Designing a minibinder against a Mesorhizobium DUF4258 protein

The binder covers a surface of the Mesorhizobium DUF4258 domain-containing protein made up of an exposed strand edge, two neighbouring helices and nearby loops. The 77-residue minibinder pairs a short strand with that edge and sets two helices against the helical patch. All structures and binding effects described here are computed estimates, which experiments would have to confirm.

Target sequence: MVRGCDWPKGQATEEIRAIARSDSLTISYKRHAIERIAERNIIMGDVLYVLKTGFVHMEPMETTRAAYKKYAMEGLCPNGGNRTLRVIVVPEKAAVFLKIVSVMWVDEVSTRAGTLNGEDDE

Starting binder: NPPDEFPFPFGSPAGLRRMGLVDEALRQPGLTAEDKEEIIIEAFDYLKRNPKFDDSEALAAFAAFLRALVPRILRRQ

Co-folded model of the target and the binder:
């Protein structure tokens, strides 16, 4: 039986998009994600746009709760020009719920020492 | 102690309209990162206290709240 919050990356793309497109969606923002939205001049509507239309390219990441994974959902967005926005999200399919842990421009993290495409903030 | 998570029903058309109003407020010139964070948190707190989303009066009240909030924050600089 496949758990709704522990998906391989290909399935995660479709599952997260479906959750994000639901009229019943509840989004929770970690304080840190709000700080990043403010600091990086990110448009909140673009965050939701990426959740609806983006892709999971990276392997799922662990959380403190064994049943849940974090996913990096990424894509272009209406107010981002050619920049890729990355949304770190913990989905809960049964609750129609996405928790946003962090948000970033991919071009701001790809030049960090020791990580070419990695995310080390969280 | 400030909350660590801000749950919100943003998927509905009414929720999306409120998200759009927050983004509009965040575009005002002169806001620091700290100002923007405060606006987002105050907006979420307002919506938590005013959970009725589905009429035009509630939308107008939220818009009026944001319209008053932003100048107050800017004056504190």
């Amino acid at each position: 039986m496949v758990r709704g919050c522990d998906w391989p990356k290909g399935q995660a793309t479709e599952e997260i998009r479906a959750i994000a497109r639901s009229d019943s969606l509840t989004i929770s923002y970690k304080r840190h994600a709000i700080e990043r939205i403010a600091e990086r001049n990110i448009i909140m509507g673009d965050v939701l746009y990426v959740l609806k239309t983006g892709f999971v390219h990276m392997e799922p990441m662990e959380t403190t709760r064994a049943a849940y994974k974090k996913y990096a959902m990424e894509g272009l967005c209406p107010n981002g020009g050619n920049r890729t926005l990355r949304v770190i999200v913990v989905p809960e399919k049964a609750a129609v719920f996405l928790k946003i842990v962090s948000v970033m421009w991919v071009d701001e993290v790809s030049t960090r020492a020791g990580t070419l495409n990695g995310e080390d903030d969280e | 102690n400030p909350p660590d998570e801000f749950p919100f029903p943003f998927g509905s058309p009414a929720g999306l309209r409120r998200m759009g109003l927050v983004d509009e407020a965040l575009r005002q010139p002169g806001l620091t990162a700290e100002d923007k964070e405060e606006i987002i948190i105050e907006a979420f707190d307002y919506l938590k206290r005013n959970p009725k989303f589905d009429d035009s009066e509630a939308l107008a009240a939220f818009a009026a709240f944001l319209r008053a909030l932003v100048p107050r924050i800017l004056r504190r600089q």

Each variant is built on the running best and compared with it. Replacements are always in the binder, and target residues are identified as such.

What do D4Y, E37G and I41K do to the starting design? Loop residue Asp4 forms a salt bridge with target Lys30 and a backbone hydrogen bond with target Arg31. In the second helix, Glu37 forms a salt bridge with target Arg31 and lies against the like-charged target Glu35, while Ile41 touches target Ile34.

Result: The variant is predicted to bind far worse. Tyr4 keeps the backbone bond and leans on target Arg31, but Gly37 only grazes the surface and Lys41 makes no lasting contact. Losing both salt bridges and a hydrophobic contact probably contributes.

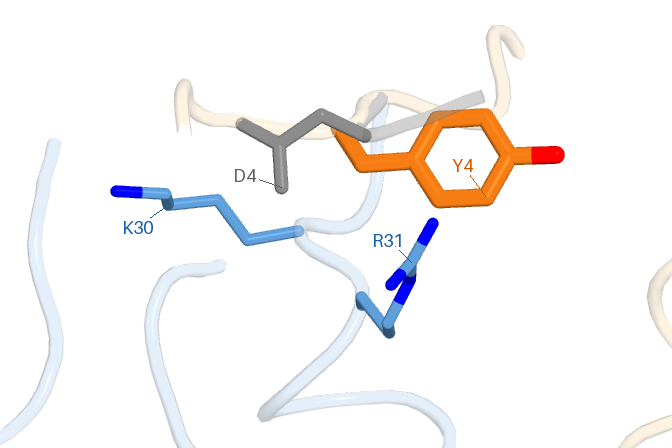
D4Y, with the old side chain in gray, the new one in orange and target Lys30 and Arg31 in blue. These views use one predicted model apiece and draw its polar contacts as dashes; only those that persist from model to model count as bonds in the text.

What if I41K comes with E5H? Strand residue Glu5 hydrogen-bonds to target Ser28, touches target Lys30 and forms a salt bridge with target Lys99. Ile41 rests on target Ile34.

Result: This pair is expected to hurt badly, and no reliable bound arrangement emerges. Histidine lacks the negative charge that suits the target's lysines, though Lys41 may also be responsible.

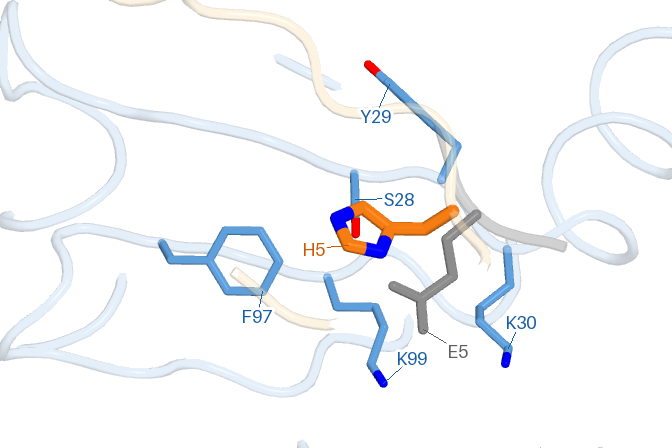
E5H near target Ser28, Lys30 and Lys99.

How do K36E and E37G fare in the second helix? Lys36 touches target Ala38 and hydrogen-bonds to target Asn41, while Glu37 pairs with target Arg31.

Result: The design is predicted to bind much worse, with its placement uncertain. Reversing one charge and removing another may disrupt both polar links, and glycine tends to loosen helices.

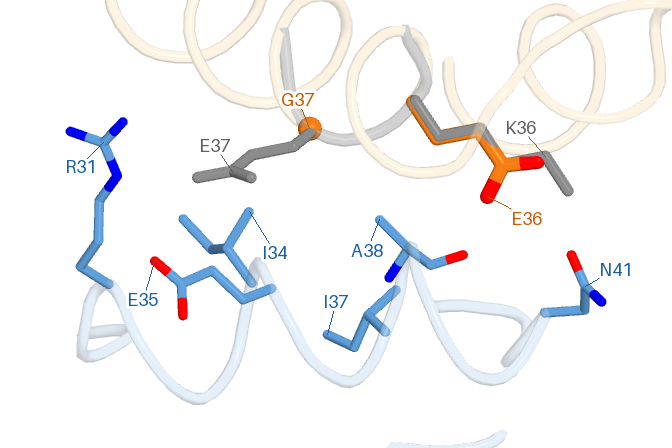
K36E and E37G, laid onto the earlier design's pose, near target Arg31, Glu35, Ala38 and Asn41.

What follows from V22I and I41F? Val22, in the first helix, only just reaches target Met44, and Ile41 sits against target Ile34.

Result: The variant is predicted to bind better and becomes the running best, carrying both replacements forward. Ile22 now rests on target Met44, and Phe41 spans target Arg31 and Ile34. Elsewhere, Pro7 gains contact with target Ser28, Glu37 loses its salt bridge and Ile40 leaves target Met44. The larger nonpolar side chains probably fill the interface more fully, but neither can be credited alone.

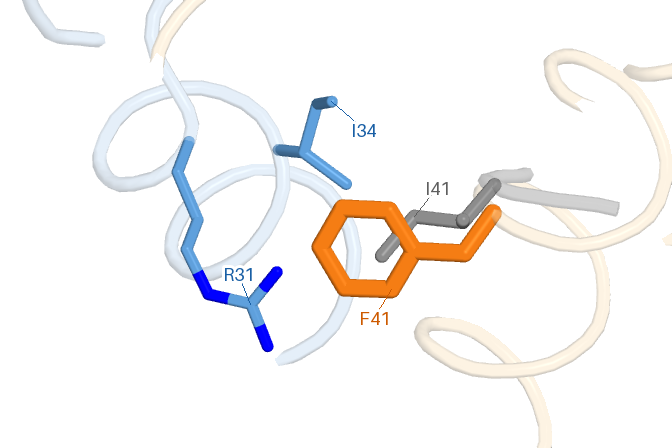
I41F beside target Arg31 and Ile34.

Do P3A and D4L help or hurt in the opening loop? Pro3 brushes target Arg31, and Asp4 now makes just its backbone bond to that residue.

Result: They are expected to hurt. Leu4 keeps the bond, Ala3 grazes target Lys30 and Glu37 regains its salt bridge, but Glu5, Phe6 and Pro7 each lose some packing. The loop may help position the adjoining strand.

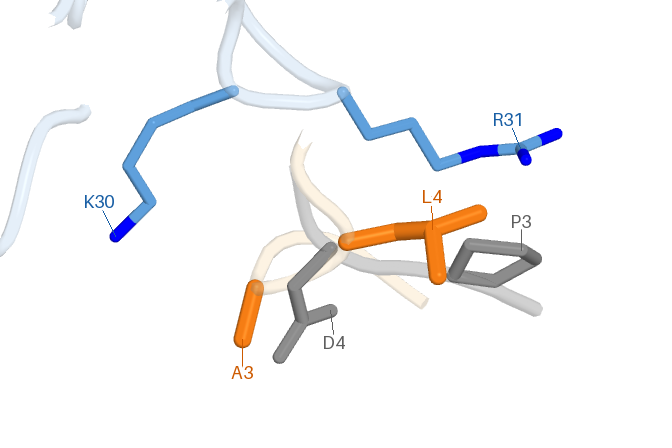
P3A and D4L near target Lys30 and Arg31.

What happens with F6L and I40V? Strand residue Phe6 pairs its backbone with target Tyr29 and touches target Arg31 and Ile34. Ile40, in the second helix, meets target Ile34 and Ile37.

Result: This design is predicted to bind far worse. Leu6 loses the backbone pairing and only skims target Ile27 and Ser28, while Val40 retains target Ile34 alone. The smaller side chains seem to leave the hydrophobic patch underfilled.

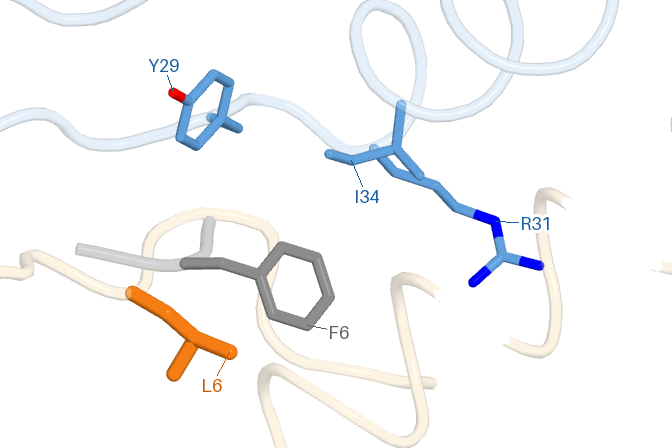
F6L with target Tyr29, Arg31 and Ile34.

And if I40V accompanies D23E? Binder Asp23, in the first helix, lies against target Ile43 and Met44 and hydrogen-bonds to the backbone of target Met44 and Gly45. Ile40 contacts target Ile34 and Ile37.

Result: The combination is expected to hurt greatly, leaving no dependable model of the complex. Aspartate appears to cap the start of a target helix by accepting bonds from its free backbone NH groups. Glutamate may be too long for this, although I40V could share the blame.

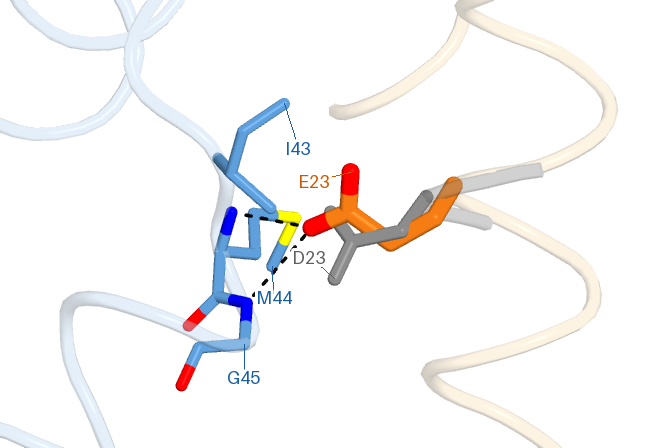
D23E near target Ile43, Met44 and Gly45.

How do P7E, F8Y and F10Y affect the strand and the following loop? Pro7 touches target Ser28, and Phe8 pairs its backbone with target Ile27. Phe10 makes a backbone bond with target Leu25 and lies on target Ile27 and Tyr29.

Result: The variant is predicted to bind much worse, although the backbone bonds survive. Glu7 touches target Thr26, and Tyr10 rests on target Leu25 and Ile27, losing target Tyr29. A hydroxyl may fit poorly where the Phe10 ring sits.

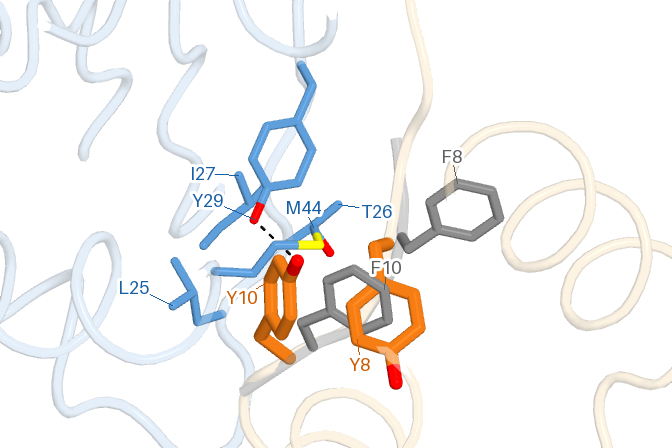
F8Y and F10Y beside target Leu25, Ile27 and Tyr29.

What comes of F10I, D23M and K36M? Phe10 covers target Ile27 and Tyr29, binder Asp23 bonds to target Met44 and Gly45, and Lys36 bonds to target Asn41.

Result: Together they are expected to hurt severely, and the binder cannot be placed with confidence. Methionine cannot reproduce either polar interaction, which may compound the loss of the ring.

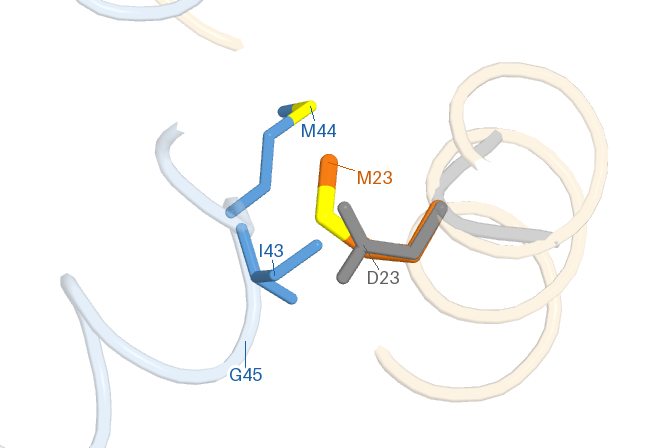
D23M, laid onto the earlier design's pose, near target Ile43, Met44 and Gly45.

What about F10W with D23A? Phe10 lies against target Ile27 and Tyr29, while binder Asp23 engages the backbone of target Met44 and Gly45.

Result: The design is predicted to bind far worse, with no trustworthy contacts to inspect. Tryptophan may be too bulky, and alanine has no side-chain group to cap a helix.

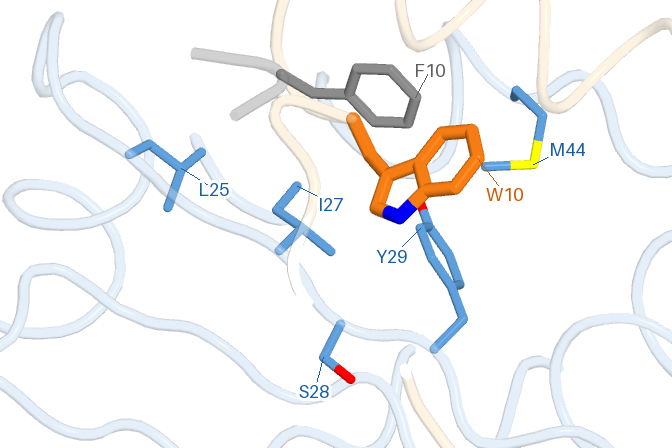
F10W near target Leu25, Ile27, Tyr29 and Met44.

How does the loop respond to P9M and F10Y? Pro9 lightly touches target Leu25 and Thr26. Phe10 bonds to the backbone of target Leu25 and contacts target Ile27 and Tyr29.

Result: These replacements are expected to hurt considerably. Met9 stays as peripheral as proline, and Tyr10 merely grazes target Leu25. Both variants containing Tyr10 lose its contact with target Tyr29, which casts suspicion on the hydroxyl, though removing proline may also loosen the loop.

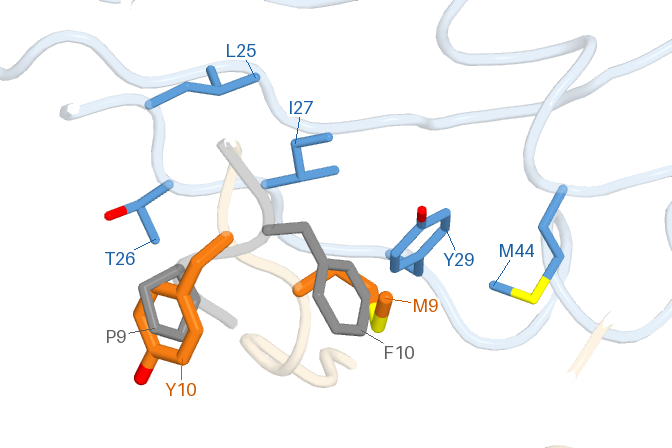
P9M and F10Y with target Leu25, Thr26, Ile27 and Tyr29.

What do A33L, K36N and F44W do along the second helix? Ala33 skims target Ala38 and Glu39, Lys36 reaches target Ala38 and Asn41, and Phe44 nestles among target Tyr29, Ile34 and Met44.

Result: The variant is predicted to bind much worse, and its position is unresolved. Tryptophan could crowd the hydrophobic site, and asparagine may fall short of target Asn41.

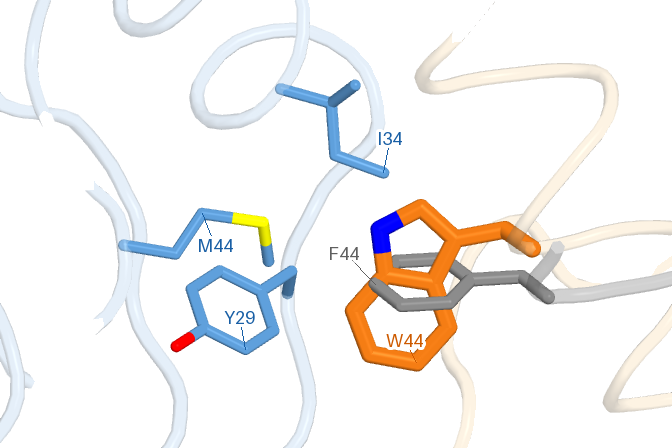
F44W among target Tyr29, Ile34 and Met44.

What is the effect of P2T, F8W and F10L? Loop residue Pro2 brushes target Arg31, Phe8 pairs with the backbone of target Ile27, and Phe10 rests on target Ile27 and Tyr29.

Result: The set is expected to hurt greatly. Thr2 remains marginal, and Trp8 and Leu10 keep their backbone bonds. However, Leu10 misses target Tyr29, and binder Ser12 loses its backbone bond to target Asp23. Leucine may be too small to seat this loop, although its effect is not isolated.

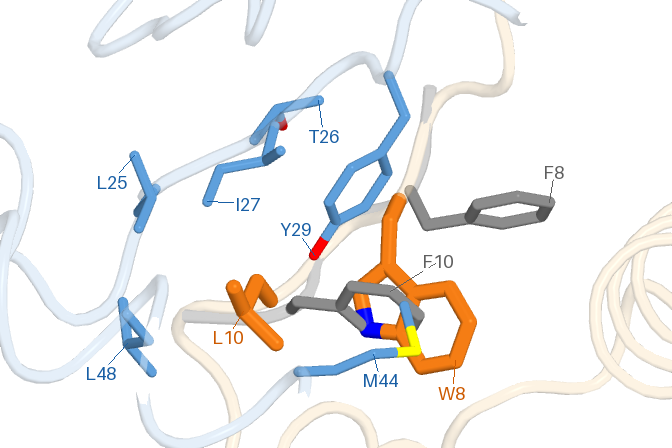
F8W and F10L near target Leu25, Ile27 and Tyr29.

How do D4R, K36V and F41Y fare? Asp4 bonds to the backbone of target Arg31, Lys36 contacts target Ala38 and Asn41, and Phe41 touches target Arg31 and Ile34.

Result: This variant is predicted to bind far worse. Arg4 keeps the backbone bond, but Val36 retains only target Ala38 and Tyr41 only target Ile34. Plausible costs are the lost hydrogen bond to target Asn41 and a new positive charge near target Lys30 and Arg31.

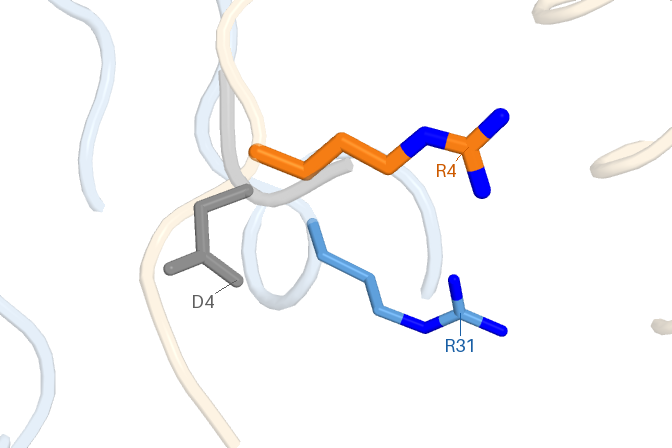
D4R beside target Arg31.

What follows from P7F, D23R and K36P? Pro7 meets target Ser28, binder Asp23 bonds to target Met44 and Gly45, and Lys36 bonds to target Asn41.

Result: They are expected to hurt badly, and no convincing complex emerges. Arginine is a poor partner for backbone NH groups, and proline may distort the second helix.

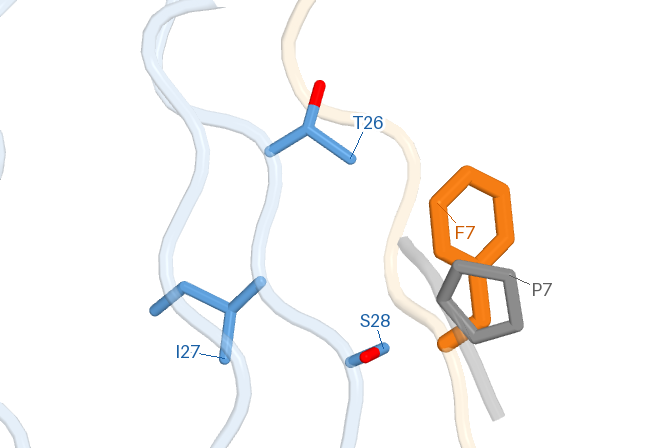
P7F near target Thr26, Ile27 and Ser28.

Do D23V and E37L help or hurt? Binder Asp23 bonds to target Met44 and Gly45, while Glu37 sits near the negative charge of target Glu35.

Result: The design is predicted to bind much worse, with no reliable placement. Any relief from charge repulsion seems to be outweighed, perhaps by the loss of the aspartate's hydrogen bonds.

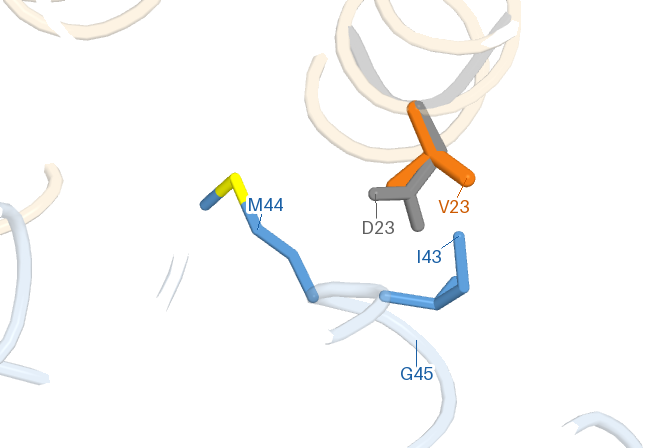
D23V, laid onto the earlier design's pose, beside target Ile43, Met44 and Gly45.

What if D23F accompanies E37L instead? Besides its hydrogen bonds, binder Asp23 touches the nonpolar target Ile43 and Met44. Glu37 again neighbours target Glu35.

Result: This pair is also expected to hurt severely, and the bound arrangement is uncertain. A large hydrophobic ring apparently cannot stand in for the cap, though E37L is never tested alone.

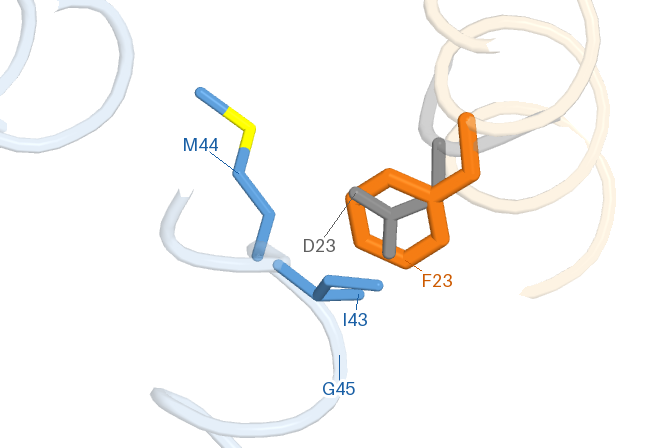
D23F with target Ile43, Met44 and Gly45.

What happens with P7H, K36L and I40Y? Pro7 touches target Ser28, Lys36 meets target Ala38 and Asn41, and Ile40 lies on target Ile34 and Ile37.

Result: The variant is predicted to bind far worse, and its contacts cannot be assigned reliably. Tyrosine may be too large against the target helix, and leucine cannot supply the lysine's hydrogen bond.

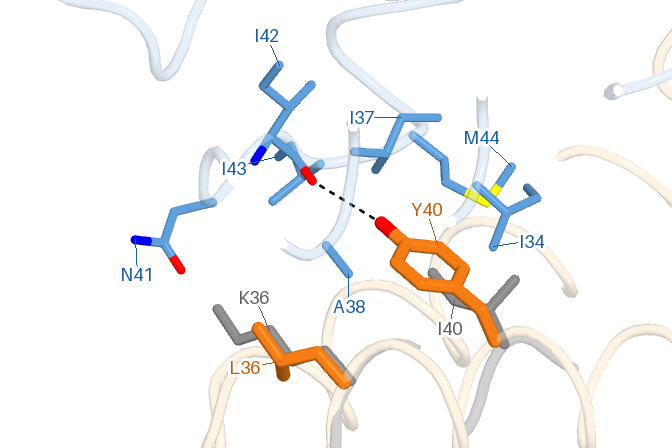
K36L and I40Y near target Ile34, Ile37, Ala38 and Asn41.

How do F6Y, P7S and D45E fare? Phe6 pairs with the backbone of target Tyr29 and touches target Arg31 and Ile34, and Pro7 rests on target Ser28. Asp45, in the second helix, has no stable target contact.

Result: The variant is predicted to bind better and becomes the running best. Tyr6 keeps its links to target Tyr29 and Ile34, leaves target Arg31, and adds a hydrogen bond from its backbone to target Ser28. Ser7 both touches and hydrogen-bonds to that same serine, while Glu45 still makes no lasting contact. Elsewhere, Arg27 reaches target Ile43 and Phe41 loses its packing. Extra hydrogen bonding along the strand is a likely reason, but the replacements cannot be credited separately.

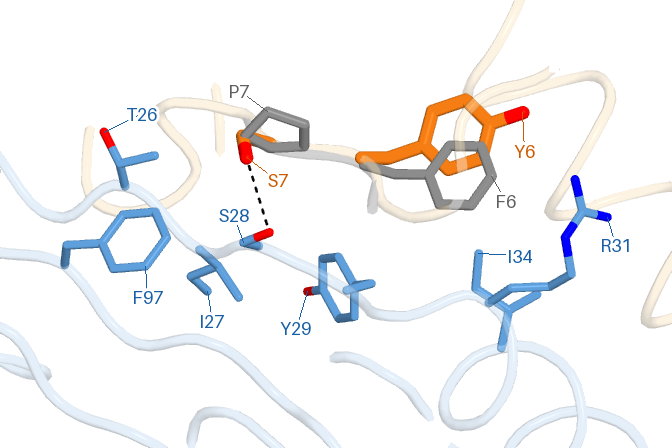
F6Y and P7S beside target Ser28, Tyr29, Arg31 and Ile34.

The overall best design carries F6Y, P7S, V22I, I41F and D45E. It is predicted to bind far better than the starting design, and its interface is modelled with confidence.

Final binder: NPPDEYSFPFGSPAGLRRMGLIDEALRQPGLTAEDKEEIIFEAFEYLKRNPKFDDSEALAAFAAFLRALVPRILRRQ

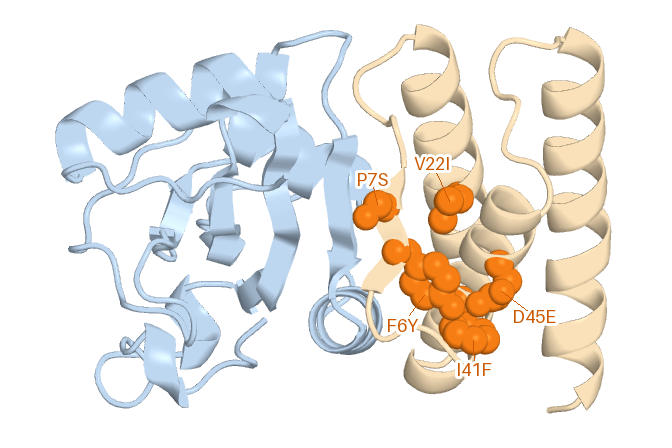
The whole final complex, with the target in pale blue, the binder in pale orange and side chains that differ from the start as orange spheres.

The predictions favor a binder whose backbone, from position 4 to 12, hydrogen-bonds along target Arg31, Tyr29, Ile27, Leu25 and Asp23. Along this stretch they favor an acidic residue at 5 for target Lys99, an aromatic ring at 6 against target Ile34, a small hydrogen-bonding residue at 7 for target Ser28, and phenylalanine at 10 over target Ile27 and Tyr29.

In the binder's helices, the preferred design covers target Ile34, Ile37 and Met44 with nonpolar side chains: Met19, Ile22, Ile40 and Phe44. Binder Asp23 supplies a short carboxylate for the backbone of target Met44 and Gly45, and Lys36 a long hydrogen-bond donor for target Asn41. The role of Phe41 is less certain, since its contacts do not persist.

Because every variant combines replacements, the cautions are inferences. The predictions argue against replacing binder Phe10, Asp23 or Lys36, shrinking position 6, resizing Ile40, enlarging Phe44, or putting glycine or proline into the contact face of the second helix.